# Nanobody variants against the DDX59 helicase domain

The target is the helicase C-terminal domain of human probable ATP-dependent RNA helicase DDX59.

Target sequence: NVRQIILWVEDPAKKKKLFEILNDKKLFKPPVLVFVDCKLGADLLSEAVQKITGLKSISIHSEKSQIERKNILKGLLEGDYEVVVSTGVLGRGLDLISVRLVVNFDMPSSMDEYVHQIGRVGRLGQNGTAITFINNNSKRLFWDIAKRVKPTGSILPPQLLNSP

Starting nanobody, numbered sequentially along its chain: QWQLVESGGGLVQAGGSLRLSCTASGFTIIGLDFGWYRQTAGNEREWVAFILDSGITSYADSVKGRFTISRDNAKNTVYLQMNSLKPEDTAVYYCATVARRGGRSFGYWGQGTPVTVSS

All structures and binding changes here are computed predictions, not experimental observations.

## CDR3 and CDR2 contacts

Problem: What does R100Y, in CDR3, do to the starting nanobody?

Solution: The mutant is expected to be a stronger binder and becomes the parent, the design that receives further edits. Arg100 forms salt bridges with target Asp11 and Asp106 but sits near positively charged Lys14. Tyr100 rests against these residues and hydrogen-bonds to Asp106, plausibly filling the site without the repulsion.

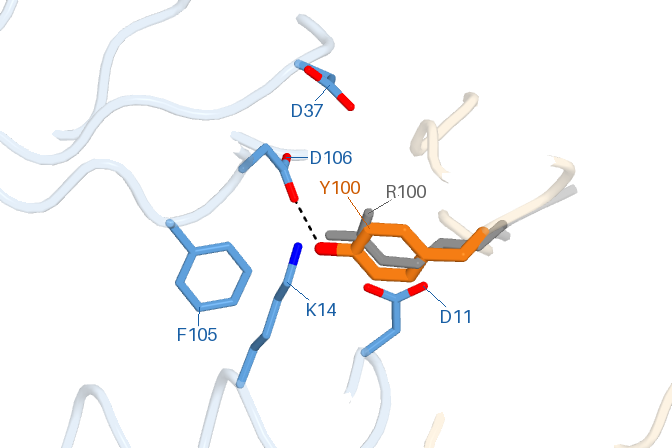
R100Y beside target Asp11, Lys14 and Asp106, with the old side chain gray, the new one orange and target residues blue. Throughout, dashed lines are the polar contacts of just the one model drawn; the text follows the consensus of the predictions, so the two can differ.

Problem: How does F50N+D53Y+S58Q+A96V, spanning CDR2 and CDR3, fare?

Solution: A weaker binder is expected, so the parent stays. Asn50 only grazes target Leu44 and Glu47, which Phe50 covers, and Tyr53 gives up a salt bridge to target Lys15. Tyr53 and Gln58 hydrogen-bond to the target backbone and Val96 meets target Leu40, apparently without compensating. No single edit can be blamed.

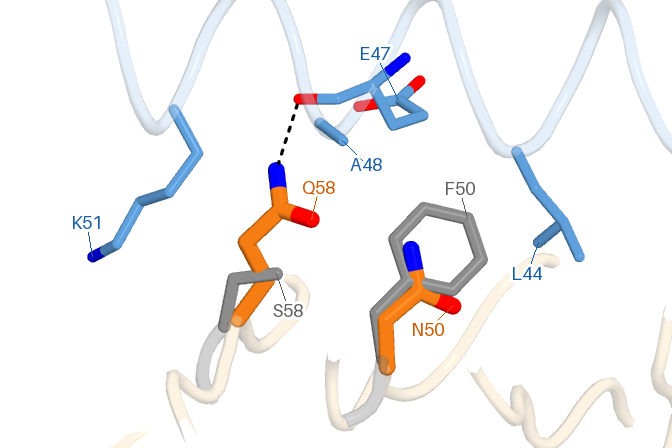
S58Q and F50N near target Leu44, Glu47 and Lys51, with the old binder laid onto the new pose.

Problem: What follows from F34I+T57Y+Y100K+R104N, spread across the CDRs?

Solution: This mutant is expected to be a far weaker binder and is dropped. Lys100 pairs with target Asp37 and Asp106 but returns positive charge beside Lys14, while Asn104 loses the arginine's salt bridge to Asp37. Binder positions 34 and 57 lose only faint contacts. The charge changes are plausible causes, though neither is isolated.

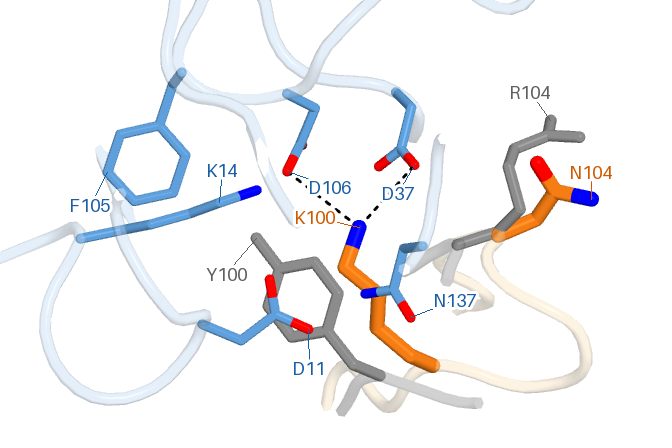
Y100K and R104N with target Asp11, Lys14, Asp37 and Asp106.

## Side-chain size in CDR3

Problem: How does F106W compare with the parent?

Solution: Predicted binding is about the same, and Phe106 stays. Either ring merely brushes target Cys38, so the extra bulk seems to find little to engage.

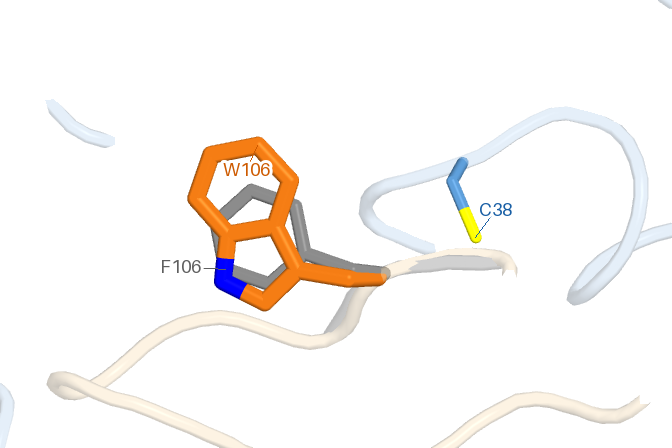
F106W next to target Cys38.

Problem: What is the effect of V98W?

Solution: An equally strong binder is expected, more or less, and Val98 remains. Both residues contact target Cys38, Gly41 and Leu44, with tryptophan exchanging Leu40 for Phe105. This hydrophobic patch appears to accept a larger group without rewarding it.

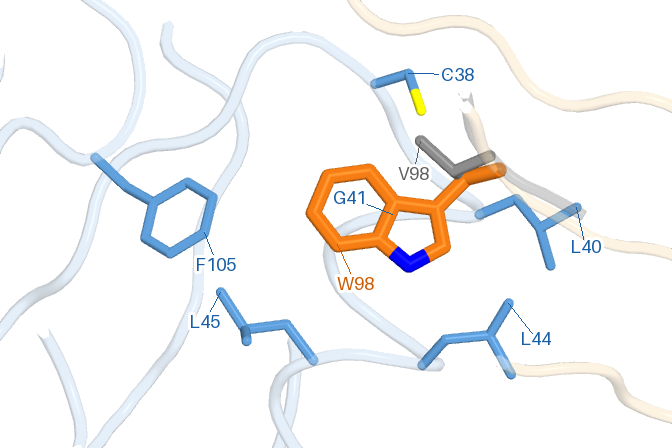
V98W among target Cys38, Leu40, Gly41, Leu44 and Phe105.

Problem: What happens with Y100G?

Solution: The mutant is expected to be a weaker binder, so Tyr100 is kept. With no side chain, glycine loses the ring's packing against target Asp11, Lys14 and Asp106, along with its hydrogen bond. Simply avoiding positive charge here is apparently not enough.

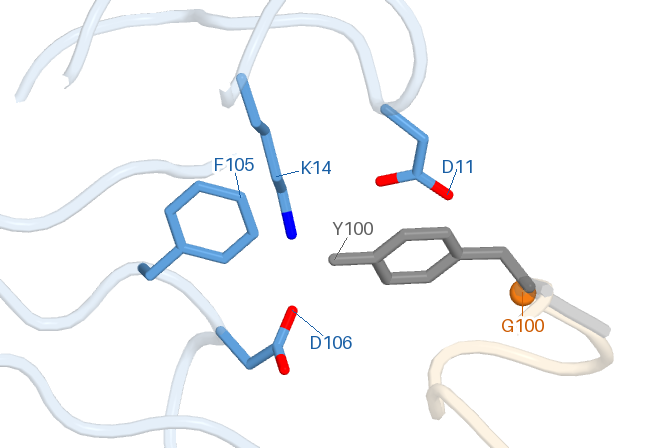
Y100G facing target Asp11, Lys14 and Asp106.

## Around the target helix from Lys39 to Ile52

Problem: How does F50Q, in CDR2, change the design?

Solution: A slightly stronger binder is expected, and it becomes the parent. Gln50 gives up contact with target Asp43, still lies against Leu44 and Glu47, and hydrogen-bonds to the Leu44 backbone. A flexible side chain may suit this partly nonpolar, partly charged surface.

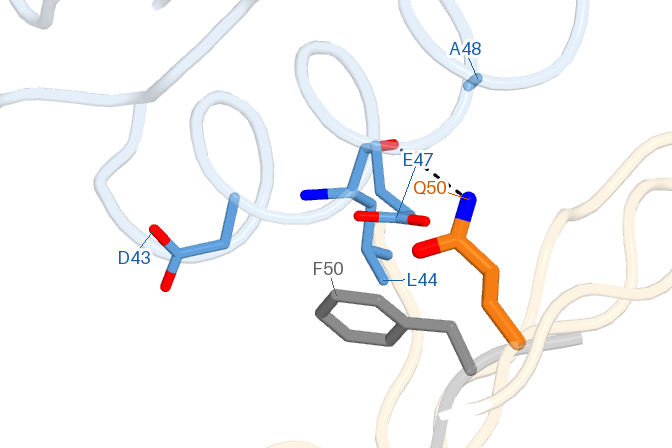
F50Q against target Asp43, Leu44 and Glu47.

Problem: What does G107E, in CDR3, do?

Solution: Expected binding hardly moves, and the parent keeps Gly107. Where glycine makes little contact, Glu107 leans on target Cys38 and Leu40 and hydrogen-bonds to the backbone of Lys39 and Leu40. Binder Tyr100 meanwhile loses hold of target Lys14, which may offset the gain.

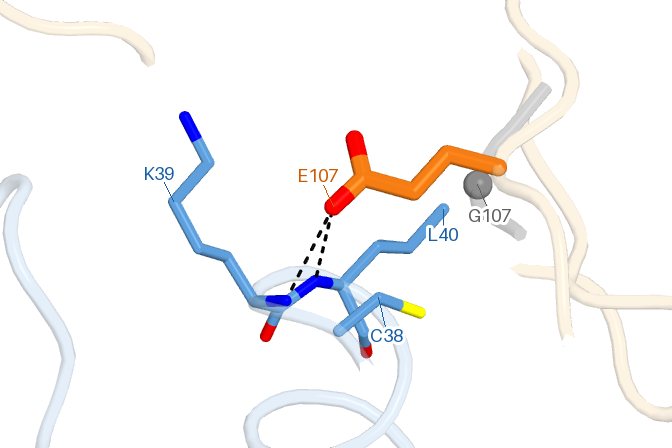
G107E with target Cys38, Lys39 and Leu40.

Problem: Where does L52F, in CDR2, leave the design?

Solution: It is expected to be a weaker binder, and Leu52 stays. The ring keeps leucine's contacts with target Ala48 and Ile52 and adds Lys51, so local contacts do not explain the drop. Elsewhere, binder Arg104 comes near target Arg140, a possible repulsion.

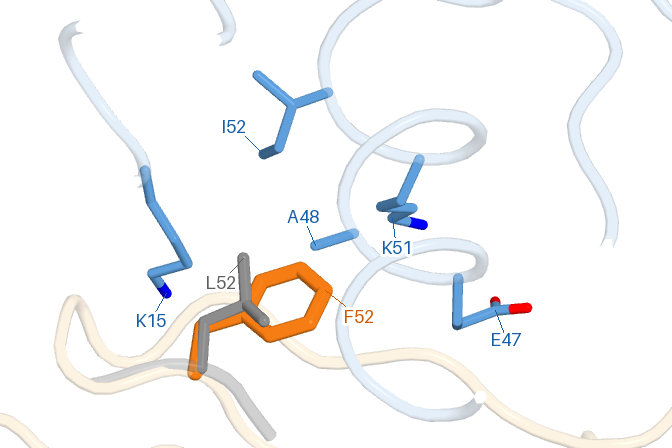
L52F near target Ala48, Lys51 and Ile52.

Problem: What comes of S105N, in CDR3?

Solution: The prediction is a weaker binder, which is set aside. Ser105 hydrogen-bonds to target Asp106 and, through its own backbone, to target Asp37. Asn105 replaces these bonds with a side-chain bond and packing at Asp37. The backbone bond may be the better anchor for the loop.

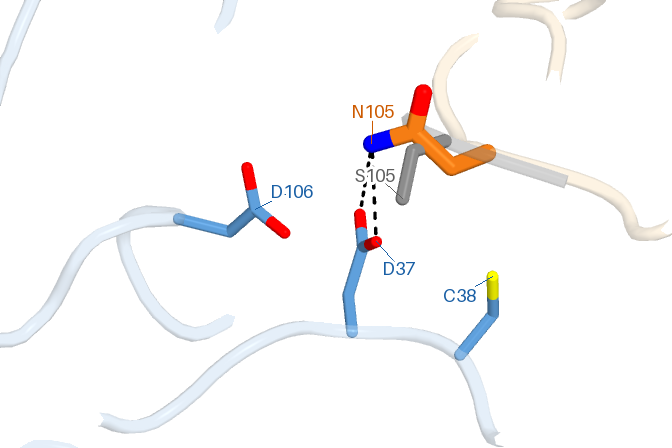
S105N beside target Asp37, Cys38 and Asp106.

Problem: How does Q50M, in CDR2, compare?

Solution: The mutant is expected to bind about as well as the parent, which keeps Gln50. Methionine covers target Leu44 and Glu47 without the hydrogen bond to the backbone, suggesting that this bond is dispensable.

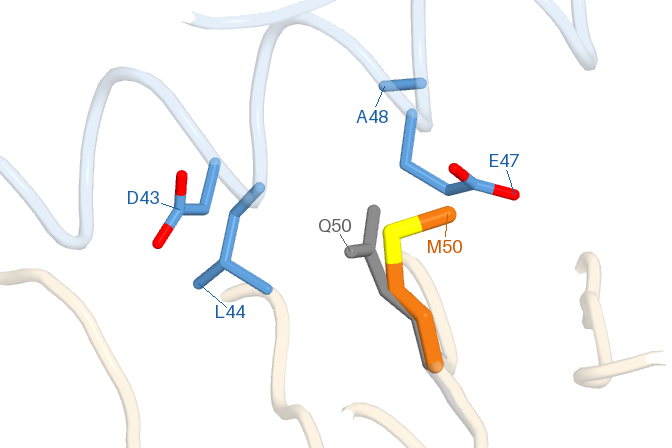
Q50M against target Leu44 and Glu47.

## Around target Lys14 and Lys15

Problem: What does Y100H, in CDR3, bring?

Solution: A far weaker binder is expected, so tyrosine stays. Histidine retains contact with target Asp11 but loses the packing and hydrogen bonds at Lys14 and Asp106, probably for lack of reach. Binder Glu44 also nears the like-charged target Glu63, although binder Arg45 pairs with it. The contacts do not clearly explain why the drop is larger than with glycine.

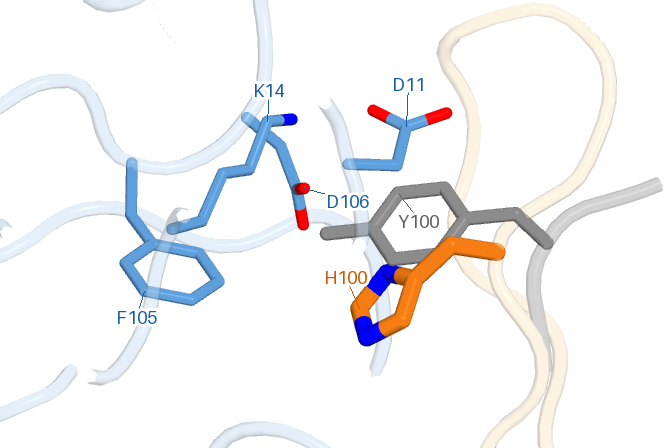
Y100H facing target Asp11, Lys14 and Asp106.

Problem: How does D33V, in CDR1, fare?

Solution: This mutant is expected to be a much weaker binder and is not kept. Valine touches target Lys15 and Leu44 but cannot reproduce aspartate's salt bridge to Lys15. Nonpolar contact seems a poor substitute for that charge pairing.

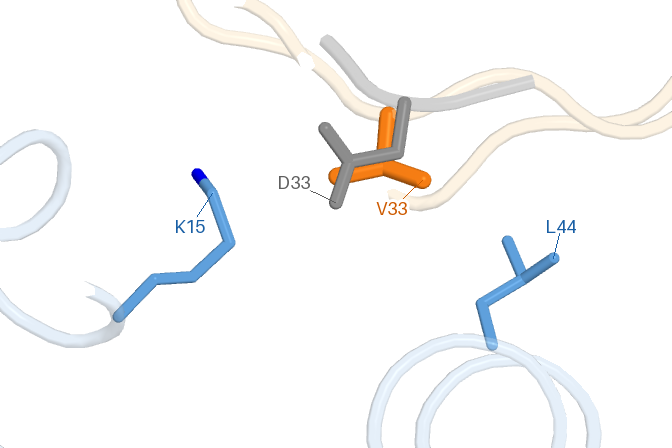
D33V with target Lys15 and Leu44.

Problem: What is the result of L52M, in CDR2?

Solution: Predicted binding stays about level, and Leu52 remains. Methionine holds target Ala48 and Ile52 and extends to Lys15 and Phe19. Losses elsewhere, such as the contact of binder Val98 with target Leu44, may cancel the added reach.

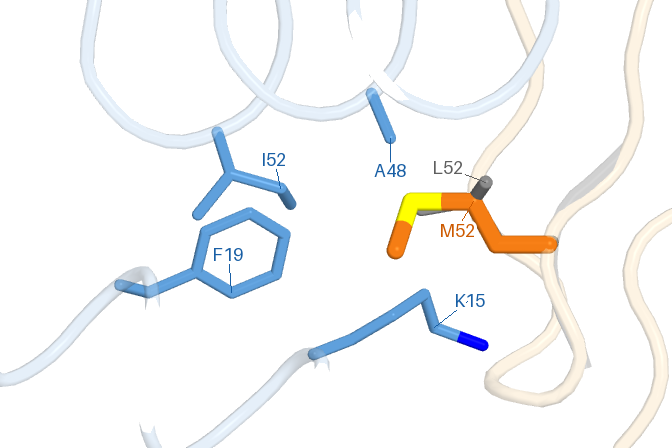
L52M among target Lys15, Phe19, Ala48 and Ile52.

## CDR2 and CDR3 together

Problem: What does Q50F+I56T+S105L+F106R do?

Solution: A comparable binder is expected, and the parent is unchanged. Phe50 trades glutamine's hydrogen bond for contact with target Asp43, while the smaller Thr56 keeps target Lys51 but loses Ile52. Leu105 drops serine's bond to target Asp106, yet preserves the backbone bond to Asp37 and nestles against Asp37 and Cys38. Arg106 stays peripheral. Gains and losses may balance.

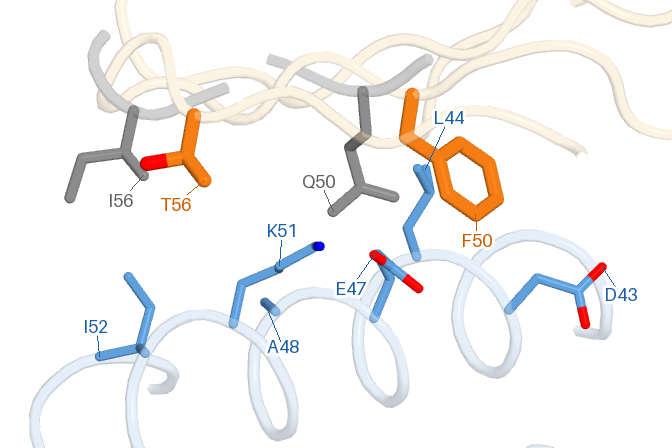
Q50F and I56T along target Asp43, Leu44, Glu47, Lys51 and Ile52.

Problem: How does Q50F+Y100R+S105A+F106Y compare?

Solution: Little change in binding is predicted, so the parent stands. Arg100 regains its salt bridges to target Asp11 and Asp106, along with its closeness to Lys14. Ala105 keeps the backbone bond to target Asp37, Phe50 reaches target Asp43, and Tyr106 only skims target Cys38. The R100Y result suggests a cost for arginine, so the other edits may compensate, though the contacts do not show how.

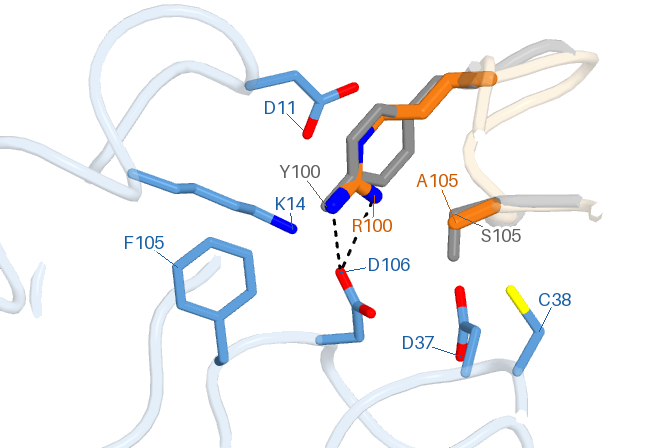
Y100R and S105A with target Asp11, Lys14, Asp37 and Asp106.

Problem: What follows from Q50F+L52F+S105L+G107E?

Solution: The mutant is expected to be a slightly stronger binder, and all its edits are kept. Phe50 and Phe52 together cover target Asp43, Leu44, Glu47 and Ala48. Leu105 retains the backbone bond to target Asp37 and adds contact with Cys38, while Glu107 bonds to the backbone of target Lys39 and Leu40. Binder Tyr37 also gains a hydrogen bond to target Asp43.

Phe52, unfavorable alone, now meets target Leu44 and Glu47 instead of Lys51 and Ile52. Its effect may therefore depend on its neighbors, but no single edit can take the credit.

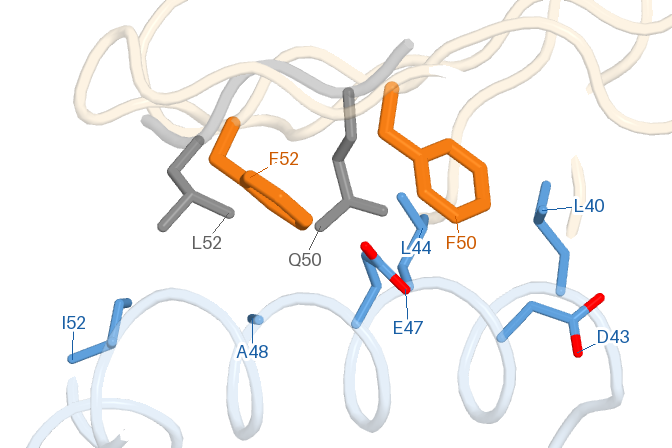
Q50F and L52F against target Asp43, Leu44, Glu47 and Ala48.

## The whole interface

The best design overall carries L52F+R100Y+S105L+G107E, with position 50 back to its starting phenylalanine. It is expected to be a far stronger binder than the start, and its interface is predicted with confidence.

Final sequence: QWQLVESGGGLVQAGGSLRLSCTASGFTIIGLDFGWYRQTAGNEREWVAFIFDSGITSYADSVKGRFTISRDNAKNTVYLQMNSLKPEDTAVYYCATVAYRGGRLFEYWGQGTPVTVSS

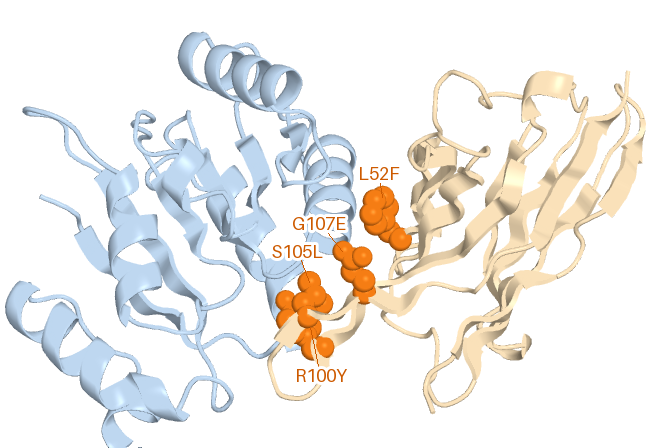
The final complex, with the target pale blue, the binder pale orange and side chains that differ from the start as orange spheres.

The predictions favor tyrosine at binder position 100, spanning target Asp11, Lys14 and Asp106, and aspartate at 33, which pairs with target Lys15 alongside binder Asp53. At 105 they favor keeping the backbone hydrogen bond to target Asp37, as serine, alanine and leucine do.

Along the target helix bearing Leu40 and Leu44, they favor nonpolar contact from binder Tyr37, Val98 and Trp109, with phenylalanine, glutamine or methionine at 50. Position 52 accepts leucine or methionine, whereas phenylalanine does well only in the combination with Phe50, Leu105 and Glu107.

The predictions argue against glycine or histidine at 100, valine at 33 and asparagine at 105, and suggest caution with positive charge near target Lys14. Extra bulk at binder position 98 or 106 brings no expected gain.